The target is an ArsR/SmtB family transcription factor from Lactobacillales.

Target sequence: MDAITVDVKLYPTEEAIDRGIALFHVLNNKIRLKILLLLTIRKRTVKELENEIAESQSAVSHQLAILKEMKFVCSKKIGRNQLYSIYDKHIESIIDLAIAHGKENCEK

Starting antibody Fv, numbered sequentially along each chain: VH: QVQLQQSGPELVKPGASVKISCKASGYTSTRLYVSWVKQRPGEGPEWIGRIDPEDGDTSSTGKFKDKATLTADKSSNTAYIHLSSLTSEDSAVYFCARPAELIDGFYWGQGTTLTVSS VL: DIQMTQSPASLSASVGEAVTITCRLSENARYAIAWYQQKQGKSPQLLVYRRNWLEEGVPSRFSGSGSGTQFSLKINSLQPEDFGTYYCQHESDPGYTFGGGTKLEIK

A model of the two together, with the target as the first chain:
């Protein structure tokens, strides 16, 4: 592989653009973003997420259902509890960058 | 910003029990976990356990299961650690701590020095 | 049961020098690393969380890095107020583990 062969096409397909837009819609929610941020650290139960976000069980469960449907998180049964984790490294990286950008000061 | 104020230093005899308090101010939510941490002189901190002030649910390491009992009074926004059957090994500074916003760090109370001496 | 080994145990350096403190874990950590400064007789103060995010008000001469089982805190251009003891912390299911500490003395 030489360095100059990779600069040909940078314009994504319409399907890729649509998927990117859908990603931002999912992330455009404080509860969902907080859930994702906590799950990039380690797996957590619903009870842990409720406490750490300070939201009701129904609010957290509702957002987890959306995140699971959209393949942002996955879950596994451990006894009576559902243990949630981040779906893949792409989601993890996007959340890291979004928060890192939000913490930056352009002039400083 | 949450400020955590702990009760004052304790000097007790072996075999006794002690109860240390941790009052949160500037933030009155009852939903966030309160953790307790032990630090002996010259050593690193050691996590004891945590309590959910809303329902009193606790978890702790096996090492402290029979030594420490965590409680909370959500009406006064105060958490407690009860330490029993004290020995010289229990002499340490005990901290309460709450999670930093969103993630994996702590903000700490000022600490409570416990001295177990004959 | 995660083991954390922090090195060095103690360190002396001059004002203006750079130092690096290292934490090794017995298993992979991703972002669950925090760093604290503790002055004698005081509670730990958060410097870095999520491996490499600086806490509000912490000078930019502090930086965190690492991946897998090895993580580091770097202090560039040491200042007199940087002496004290430094601890790493790992968050795991749902407990916490701390390093043994690094005592930093300024020459």
């Amino acid at each position: 592989m030489d360095a100059i062969t990779v600069d040909v096409k940078l314009y994504p397909t319409e399907e890729a653009i649509d998927r990117g837009i859908a990603l931002f819609h999912v992330l455009n929610n404080k509860i969902r973003l907080k859930i994702l941020l906590l799950l990039t650290i380690r797996k957590r139960t619903v009870k842990e997420l409720e406490n750490e976000i300070a939201e009701s069980q129904s609010a957290v469960s509702h957002q987890l259902a959306i995140l699971k449907e959209m393949k942002f998180v996955c879950s596994k049964k451990i006894g009576r509890n559902q243990l949630y984790s981040i779906y893949d490294k792409h989601i993890e990286s996007i959340i890291d960058l979004a928060i890192a950008h939000g913490k930056e000061n352009c002039e400083k | 910003q949450v400020q955590l104020q702990q009760s004052g230093p304790e000097l007790v005899k072996p075999g006794a029990s002690v109860k240390i308090s941790c009052k949160a101010s500037g933030y009155t939510s009852t939903r966030l976990y309160v953790s307790w941490v032990k630090q002996r002189p010259g050593e690193g901190p050691e996590w004891i356990g945590r309590i959910d002030p809303e329902d009193g649910d606790t978890s702790s390491t096996g090492k402290f299961k029979d030594k420490a009992t965590l409680t909370a009074d959500k009406s006064s926004n105060t958490a407690y650690i009860h330490l029993s059957s004290l020995t010289s090994e229990d002499s340490a500074v005990y901290f309460c701590a709450r999670p930093a916003e969103l993630i994996d760090g702590f903000y700490w109370g000022q600490g409570t020095t416990l001295t177990v001496s004959s | 049961d995660i083991q954390m080994t922090q090195s060095p145990a103690s360190l002396s350096a001059s004002v203006g020098e750079a130092v690096t403190i290292t934490c090794r874990l017995s298993e992979n950590a991703r972002y669950a690393i925090a760093w604290y400064q503790q002055k004698q007789g005081k509670s730990p103060q958060l410097l870095v969380y999520r491996r490499n995010w600086l806490e509000e008000g912490v000078p930019s001469r502090f930086s965190g890095s690492g991946s897998g089982t090895q993580f580091s805190l770097k202090i560039n251009s040491l200042q007199p107020e940087d002496f004290g003891t430094y601890y790493c912390q790992h968050e795991s299911d749902p407990g916490y583990t701390f390093g043994g500490g690094t005592k930093l003395e300024i020459k």

All structures and binding effects described here come from computation, and none has been measured.

## Candidate 1

The starting design, as the first template, receives heavy Y33W, D52E and L102S. Y33 contacts target N51, D52 forms a salt bridge with target K47, and L102 lies against target K34 and L37. The changes leave predicted binding about the same, and the template stays.

W33 keeps a backbone hydrogen bond to target N51 and reaches target E52. E52 of the heavy chain trades the salt bridge for contact with target N51, and S102 makes no lasting contact. Heavy I103 now meets target L38, so gains may offset losses.

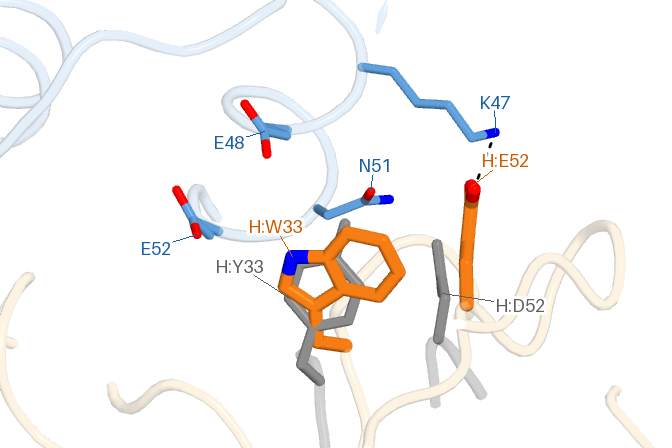
Heavy Y33W and D52E near target K47, N51 and E52, with old side chains gray, new ones orange and target residues blue. These views use one predicted model apiece and draw its polar contacts as dashes; only those that persist from model to model count as bonds in the text.

## Candidate 2

The changes are light R30D, Y31K and D93P. R30 pairs with target E92, Y31 contacts target T40, E92 and D96, and D93 only grazes target R42. Swapped into the template, they greatly boost predicted binding, and this candidate becomes the template.

K31 forms salt bridges with target E92 and D96 and a backbone hydrogen bond with target I41. D30 and P93 rest against target R42, and heavy D104 gains a salt bridge to target R44. Moving the positive charge from position 30 to 31 probably serves the target's acidic patch better, although no change is tested alone.

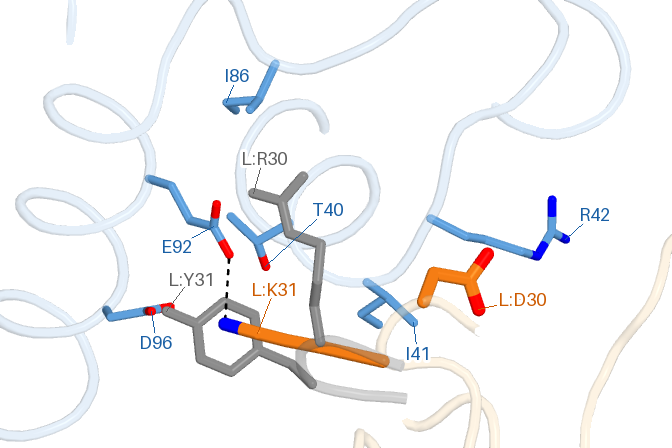
Light Y31K and R30D near target I41, R42, E92 and D96.

## Candidate 3

Heavy R31N and Y33S accompany light R50T. Both heavy residues contact target N51, while light R50 hydrogen-bonds to target T40, touches target I41 and pairs with target D96. The candidate is predicted to bind much less strongly than the template.

N31 hardly reaches target N51, S33 loses contact, and T50 keeps only target I41. The shorter, neutral side chains probably cannot replace the reach and charge of the arginines.

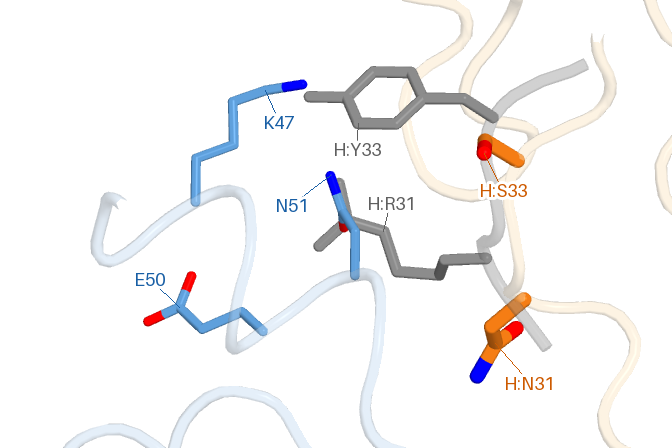
Heavy R31N and Y33S near target K47, E50 and N51.

## Candidate 4

This candidate combines heavy D57L and L102D with light D30Y. D57 skims target K47, L102 sits against target K34 and L38, and D30 touches target R42. In the calculations, the combination weakens binding severely.

No reliable bound arrangement emerges, so new contacts are unknown. One possible cost is placing a carboxylate beside the nonpolar target L38.

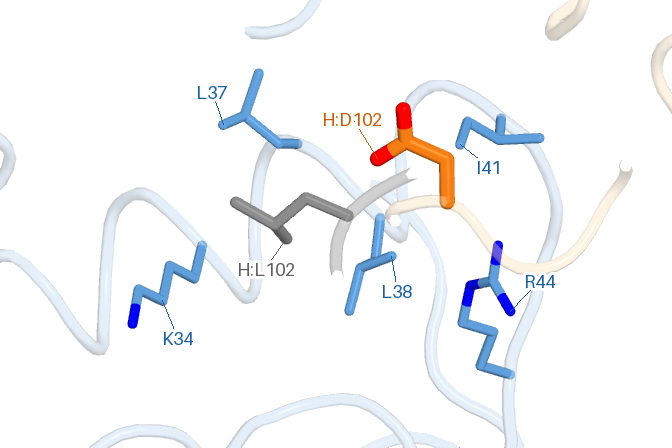
Heavy L102D, laid onto the template's pose, near target K34, L37 and L38.

## Candidate 5

Light K31Y and P93D restore starting residues and come with light A32G. K31 engages target I41, E92 and D96, while A32 and P93 touch target R42. Together they are expected to impair binding greatly.

Y31 lies against target T40, E92 and D96 without salt bridges, and G32 and D93 make only marginal contact. Heavy D104 also loses target R44. The reversal supports a role for K31, P93 or both in the earlier gain, though A32G may contribute to the loss.

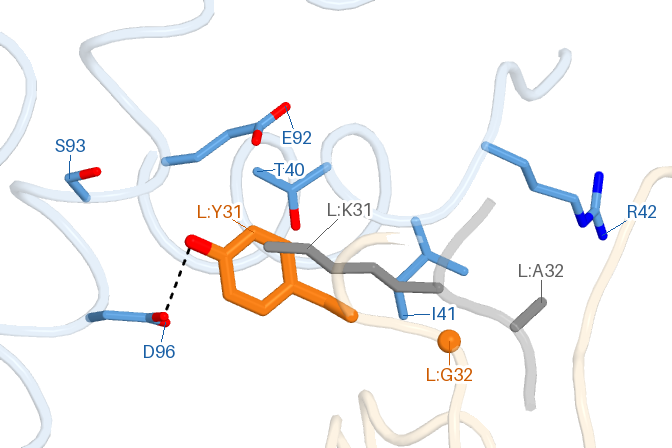
Light K31Y and A32G near target I41, R42, E92 and D96.

## Candidate 6

Heavy S29N and D55S join light R50G. S29 brushes target A54, D55 pairs with target K47, and R50 contacts target T40, I41 and D96. In predicted binding, the candidate falls far below the template.

The model cannot place it with confidence. Removing the binder's side of the salt bridges to target K47 and D96 is a plausible cause.

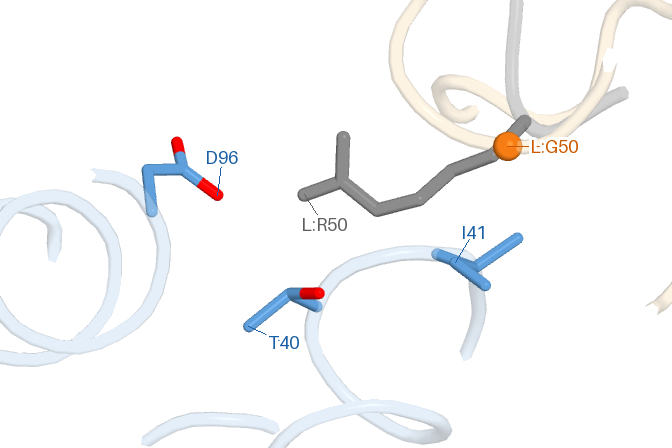
Light R50G near target T40, I41 and D96.

## Candidate 7

The changes are heavy D52Y and P99L and light E91D. D52 pairs with target K47, and P99 has no stable target contact. E91 pairs with target R42 but sits near the like-charged target E48. The set strengthens predicted binding and becomes the template.

The shorter D91 forms salt bridges with target R42 and R44 and is no longer close to target E48, which probably eases repulsion. Y52 rests on target N51, while L99 makes no contact that would explain a benefit. Heavy R31 shifts toward target A54, E55 and S56, and heavy D55 loses its salt bridge.

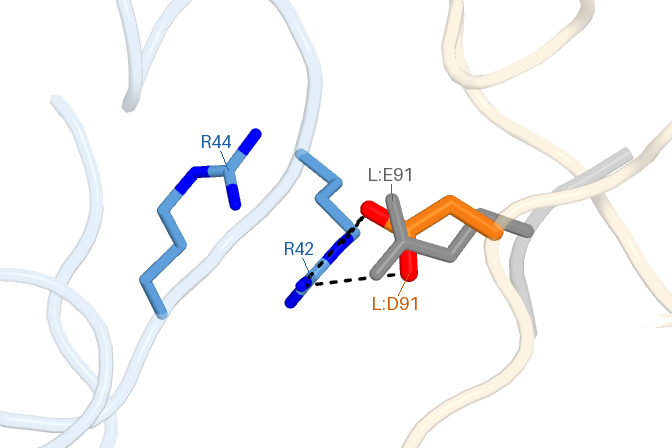
Light E91D near target R42 and R44.

## Candidate 8

This candidate carries heavy R31Y, D57W and E101V. R31 lies along target A54 to S56, and D57 pairs with target K47. E101 pairs with target K34, touches target I53 and hydrogen-bonds to the backbone of target A54. Introduced into the template, the changes sharply impair predicted binding.

The complex is too uncertain to read contacts from. Each change removes a charge, and valine can provide neither the salt bridge nor the side-chain hydrogen bond of E101, which may explain the loss.

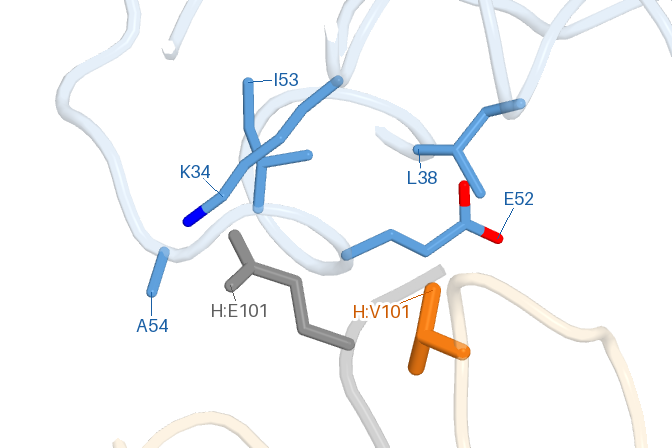
Heavy E101V near target K34, I53 and A54.

## Candidate 9

The changes are heavy R31D, E101G and L102F. R31 contacts target A54 to S56, E101 engages target K34, I53 and A54, and L102 lies on target K34, L37 and L38. Modelled binding is far weaker than the template's.

F102 keeps the leucine's partners, but G101 loses contact and D31 only skims target N51. The loss therefore more likely comes from positions 31 and 101, with D31 bringing negative charge to an already acidic stretch of the target.

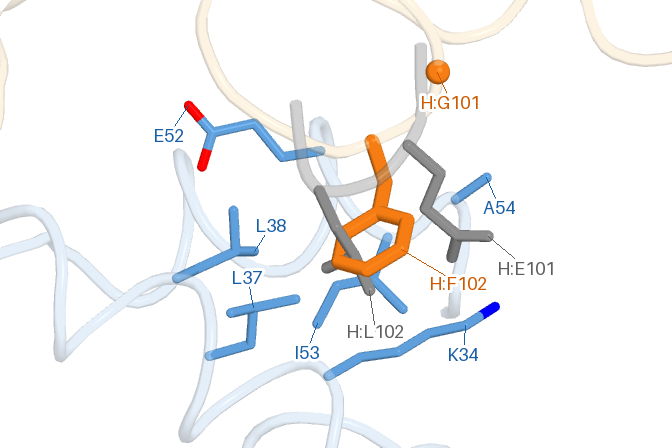
Heavy L102F and E101G near target K34, L37, L38 and A54.

## Candidate 10

Heavy L32N and D55S come with light W53K. L32 touches target E52 and A54, D55 has no persistent contact in this template, and W53 covers target L37, D96 and I99. The calculations predict a large weakening of binding.

No dependable pose is found. Lysine may be a poor substitute for the broad tryptophan ring over target L37 and I99, even with an acidic residue nearby.

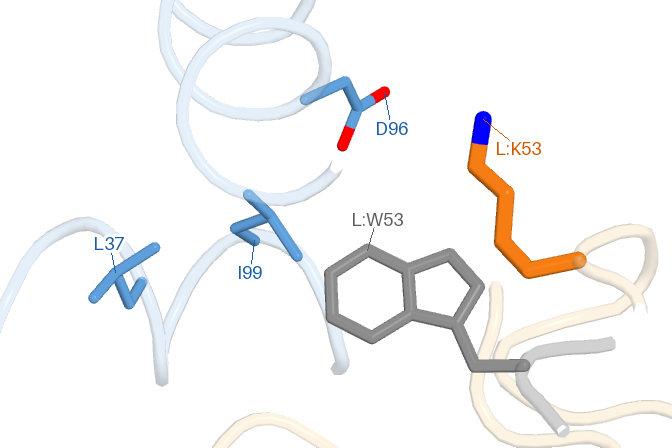
Light W53K near target L37, D96 and I99.

## Candidate 11

Heavy L32Q and Y33M are combined with light D30N. L32 touches target E52 and A54, Y33 contacts target N51 and E52 with a hydrogen bond to the former, and D30 touches target R42. The changes are expected to improve binding and are carried forward as the template.

Q32 keeps target E52, M33 has no lasting contact, and N30 only brushes target I41 and R42, so their own contacts do not explain the gain. Heavy R31, however, gains hydrogen bonds to the backbone of target E50 and I53. Its new neighbours may let it settle into a better position.

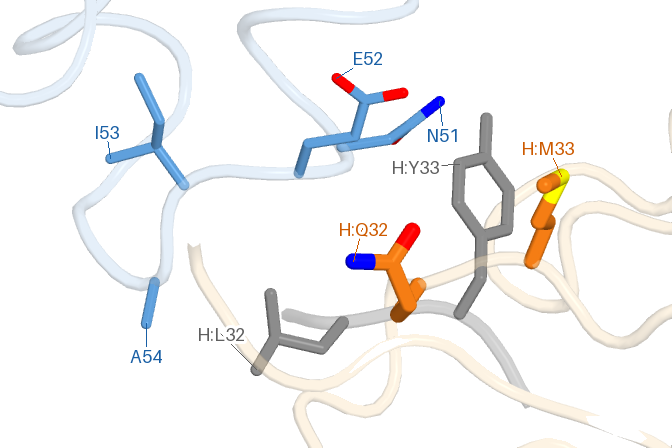
Heavy L32Q and Y33M near target N51, E52 and A54.

## Candidate 12

The changes are heavy Y52N, E101D and L102M. Y52 rests against target K47 and N51, E101 engages target K34, I53 and A54, and L102 contacts target K34, L37 and L38. By prediction, the candidate greatly underperforms the template.

N52 hydrogen-bonds to target N51 and M102 keeps the leucine's partners, but D101 loses contact despite retaining the charge. Heavy R31 also loses its bonds to target E50 and I53. Aspartate is probably too short for position 101.

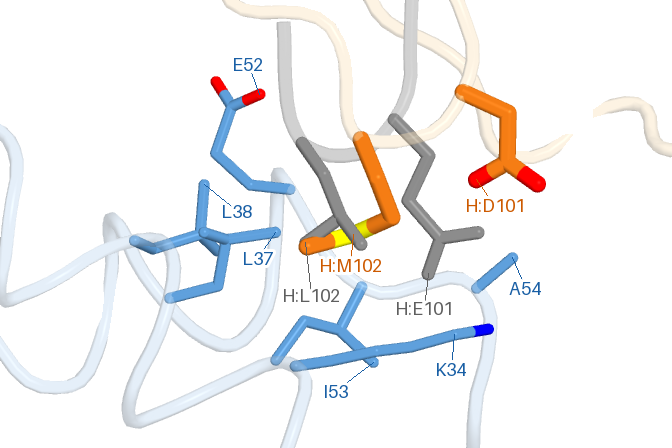
Heavy L102M and E101D near target K34, L37, L38 and A54.

## Candidate 13

Heavy D104P joins light K31G and D91H. D104 touches target I41 and pairs with target R44, K31 pairs with target E92 and D96, and D91 pairs with target R42. The changes weaken predicted binding greatly.

The bound position cannot be established. Each change removes a salt-bridging side chain, and proline and glycine may also disturb the shape of the loops.

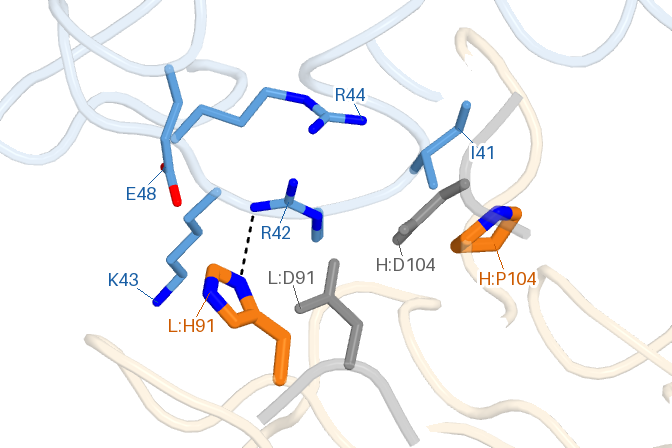
Light D91H and heavy D104P near target I41, R42 and R44.

## Candidate 14

Heavy R31Q and Q32H accompany light R50Y. R31 hydrogen-bonds to the backbone of target E50, I53 and E55, Q32 touches target E52, and R50 engages target T40, I41 and D96. Placed in the template, the changes severely impair computed binding.

No trustworthy complex results. Glutamine and tyrosine can donate hydrogen bonds, but they lack arginine's charge and its spread of donors, which these sites probably need.

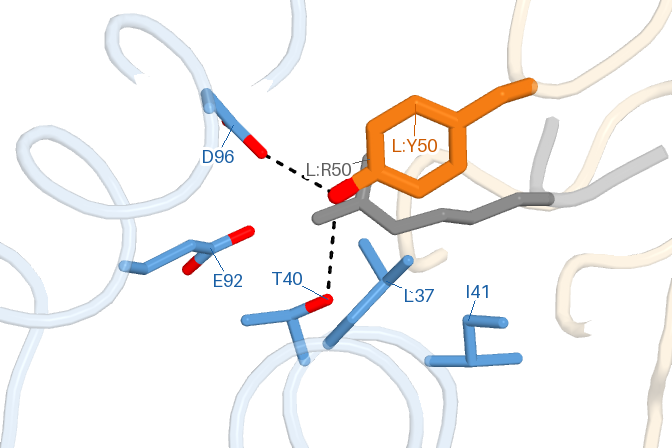
Light R50Y near target T40, I41 and D96.

## Candidate 15

This candidate has heavy L102W and D104S and light D91L. L102 lies on target K34, L37 and L38, while D104 and D91 pair with target R44 and R42, respectively. It is predicted to bind far less strongly than the template.

Its placement is uncertain. The target arginines lose their acidic partners, a likely cost, and tryptophan may be too bulky at position 102.

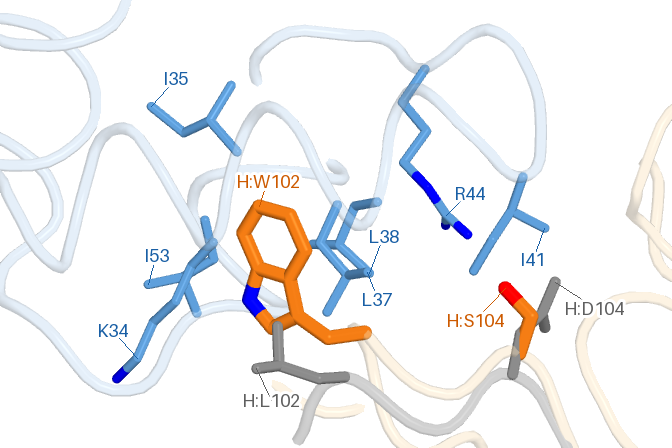
Heavy L102W and D104S, laid onto the template's pose, near target L37, L38, I41 and R44.

## Candidate 16

Heavy E101I is combined with light K31Y and A32L. E101 engages target K34, I53 and A54, K31 engages target I41, E92 and D96, and A32 grazes target I41 and R42. The model predicts much weaker binding.

It gives no reliable structure for the complex. Losing salt bridges from both chains is the likely reason, consistent with earlier replacements of E101 and K31.

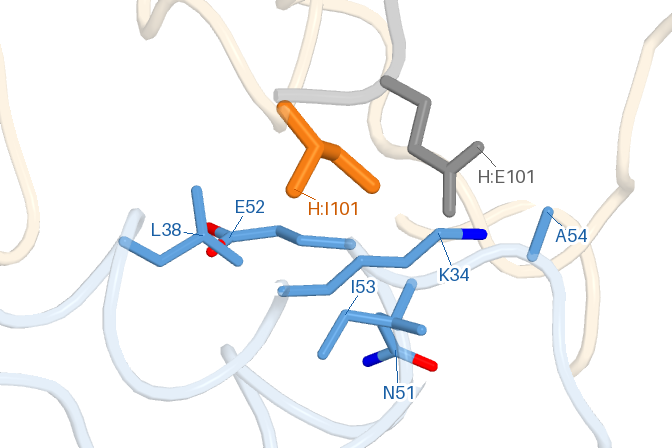
Heavy E101I, laid onto the template's pose, near target K34, I53 and A54.

## Candidate 17

The changes are heavy D55V, D57Y and D104S. D55 and D57 both pair with target K47 in this template, and D104 engages target I41 and R44. The combination is expected to impair binding greatly.

V55 just reaches target N51, Y57 makes no stable contact, and S104 only skims target I41. Heavy R31 again loses its bonds to target E50 and I53. Stripping the acidic partners from target K47 and R44 probably accounts for much of the loss.

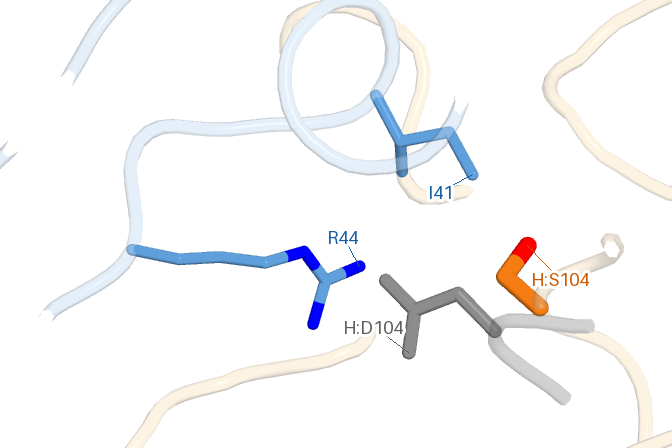
Heavy D104S near target I41 and R44.

## The resulting design

Candidate 11 is the best overall, with a confidently modelled interface and far stronger predicted binding than the start. It carries heavy L32Q, Y33M, D52Y and P99L, and light R30N, Y31K, E91D and D93P.

Final sequence: VH: QVQLQQSGPELVKPGASVKISCKASGYTSTRQMVSWVKQRPGEGPEWIGRIYPEDGDTSSTGKFKDKATLTADKSSNTAYIHLSSLTSEDSAVYFCARLAELIDGFYWGQGTTLTVSS VL: DIQMTQSPASLSASVGEAVTITCRLSENANKAIAWYQQKQGKSPQLLVYRRNWLEEGVPSRFSGSGSGTQFSLKINSLQPEDFGTYYCQHDSPPGYTFGGGTKLEIK

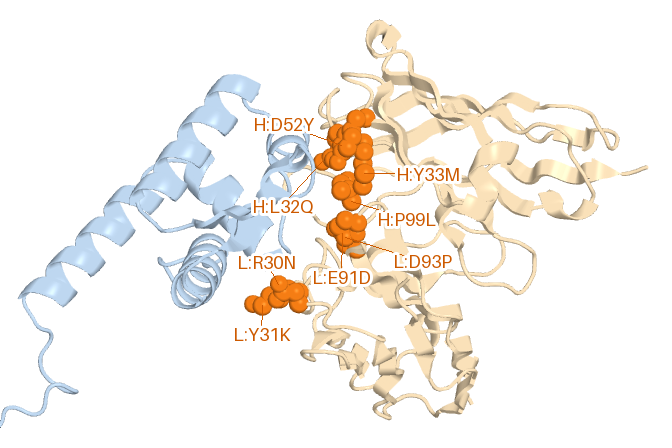
The whole final complex, with the target pale blue, the binder pale orange and side chains that differ from the start as orange spheres.

## What the target wants

Because the changes come in groups, preferences at single positions remain inferences. The predictions favor matching the target's charged patches with side chains of suitable length. On the positive side, light K31 and R50 serve target E92 and D96, and heavy R31 bonds to the target backbone from E50 to E55. On the negative side, heavy D55 and D57 meet target K47, heavy D104 meets target R44, and light D91 meets target R42. Heavy 101 appears to need the longer glutamate to reach target K34 and A54, whereas light 91 appears to prefer the shorter aspartate.

Nonpolar contact comes from heavy L102 on target L37 and L38, light W53 on target L37 and I99, light P93 on target R42, and heavy Y52 on target K47 and N51. Heavy 33 seems tolerant, as tryptophan and methionine both appear without a predicted loss. Heavy 102 can keep its contacts as phenylalanine or methionine, although neither appears in an improved candidate.

The predictions argue against neutralizing or reversing the charged anchors, shortening heavy E101, or placing charges at heavy 102 and light 53.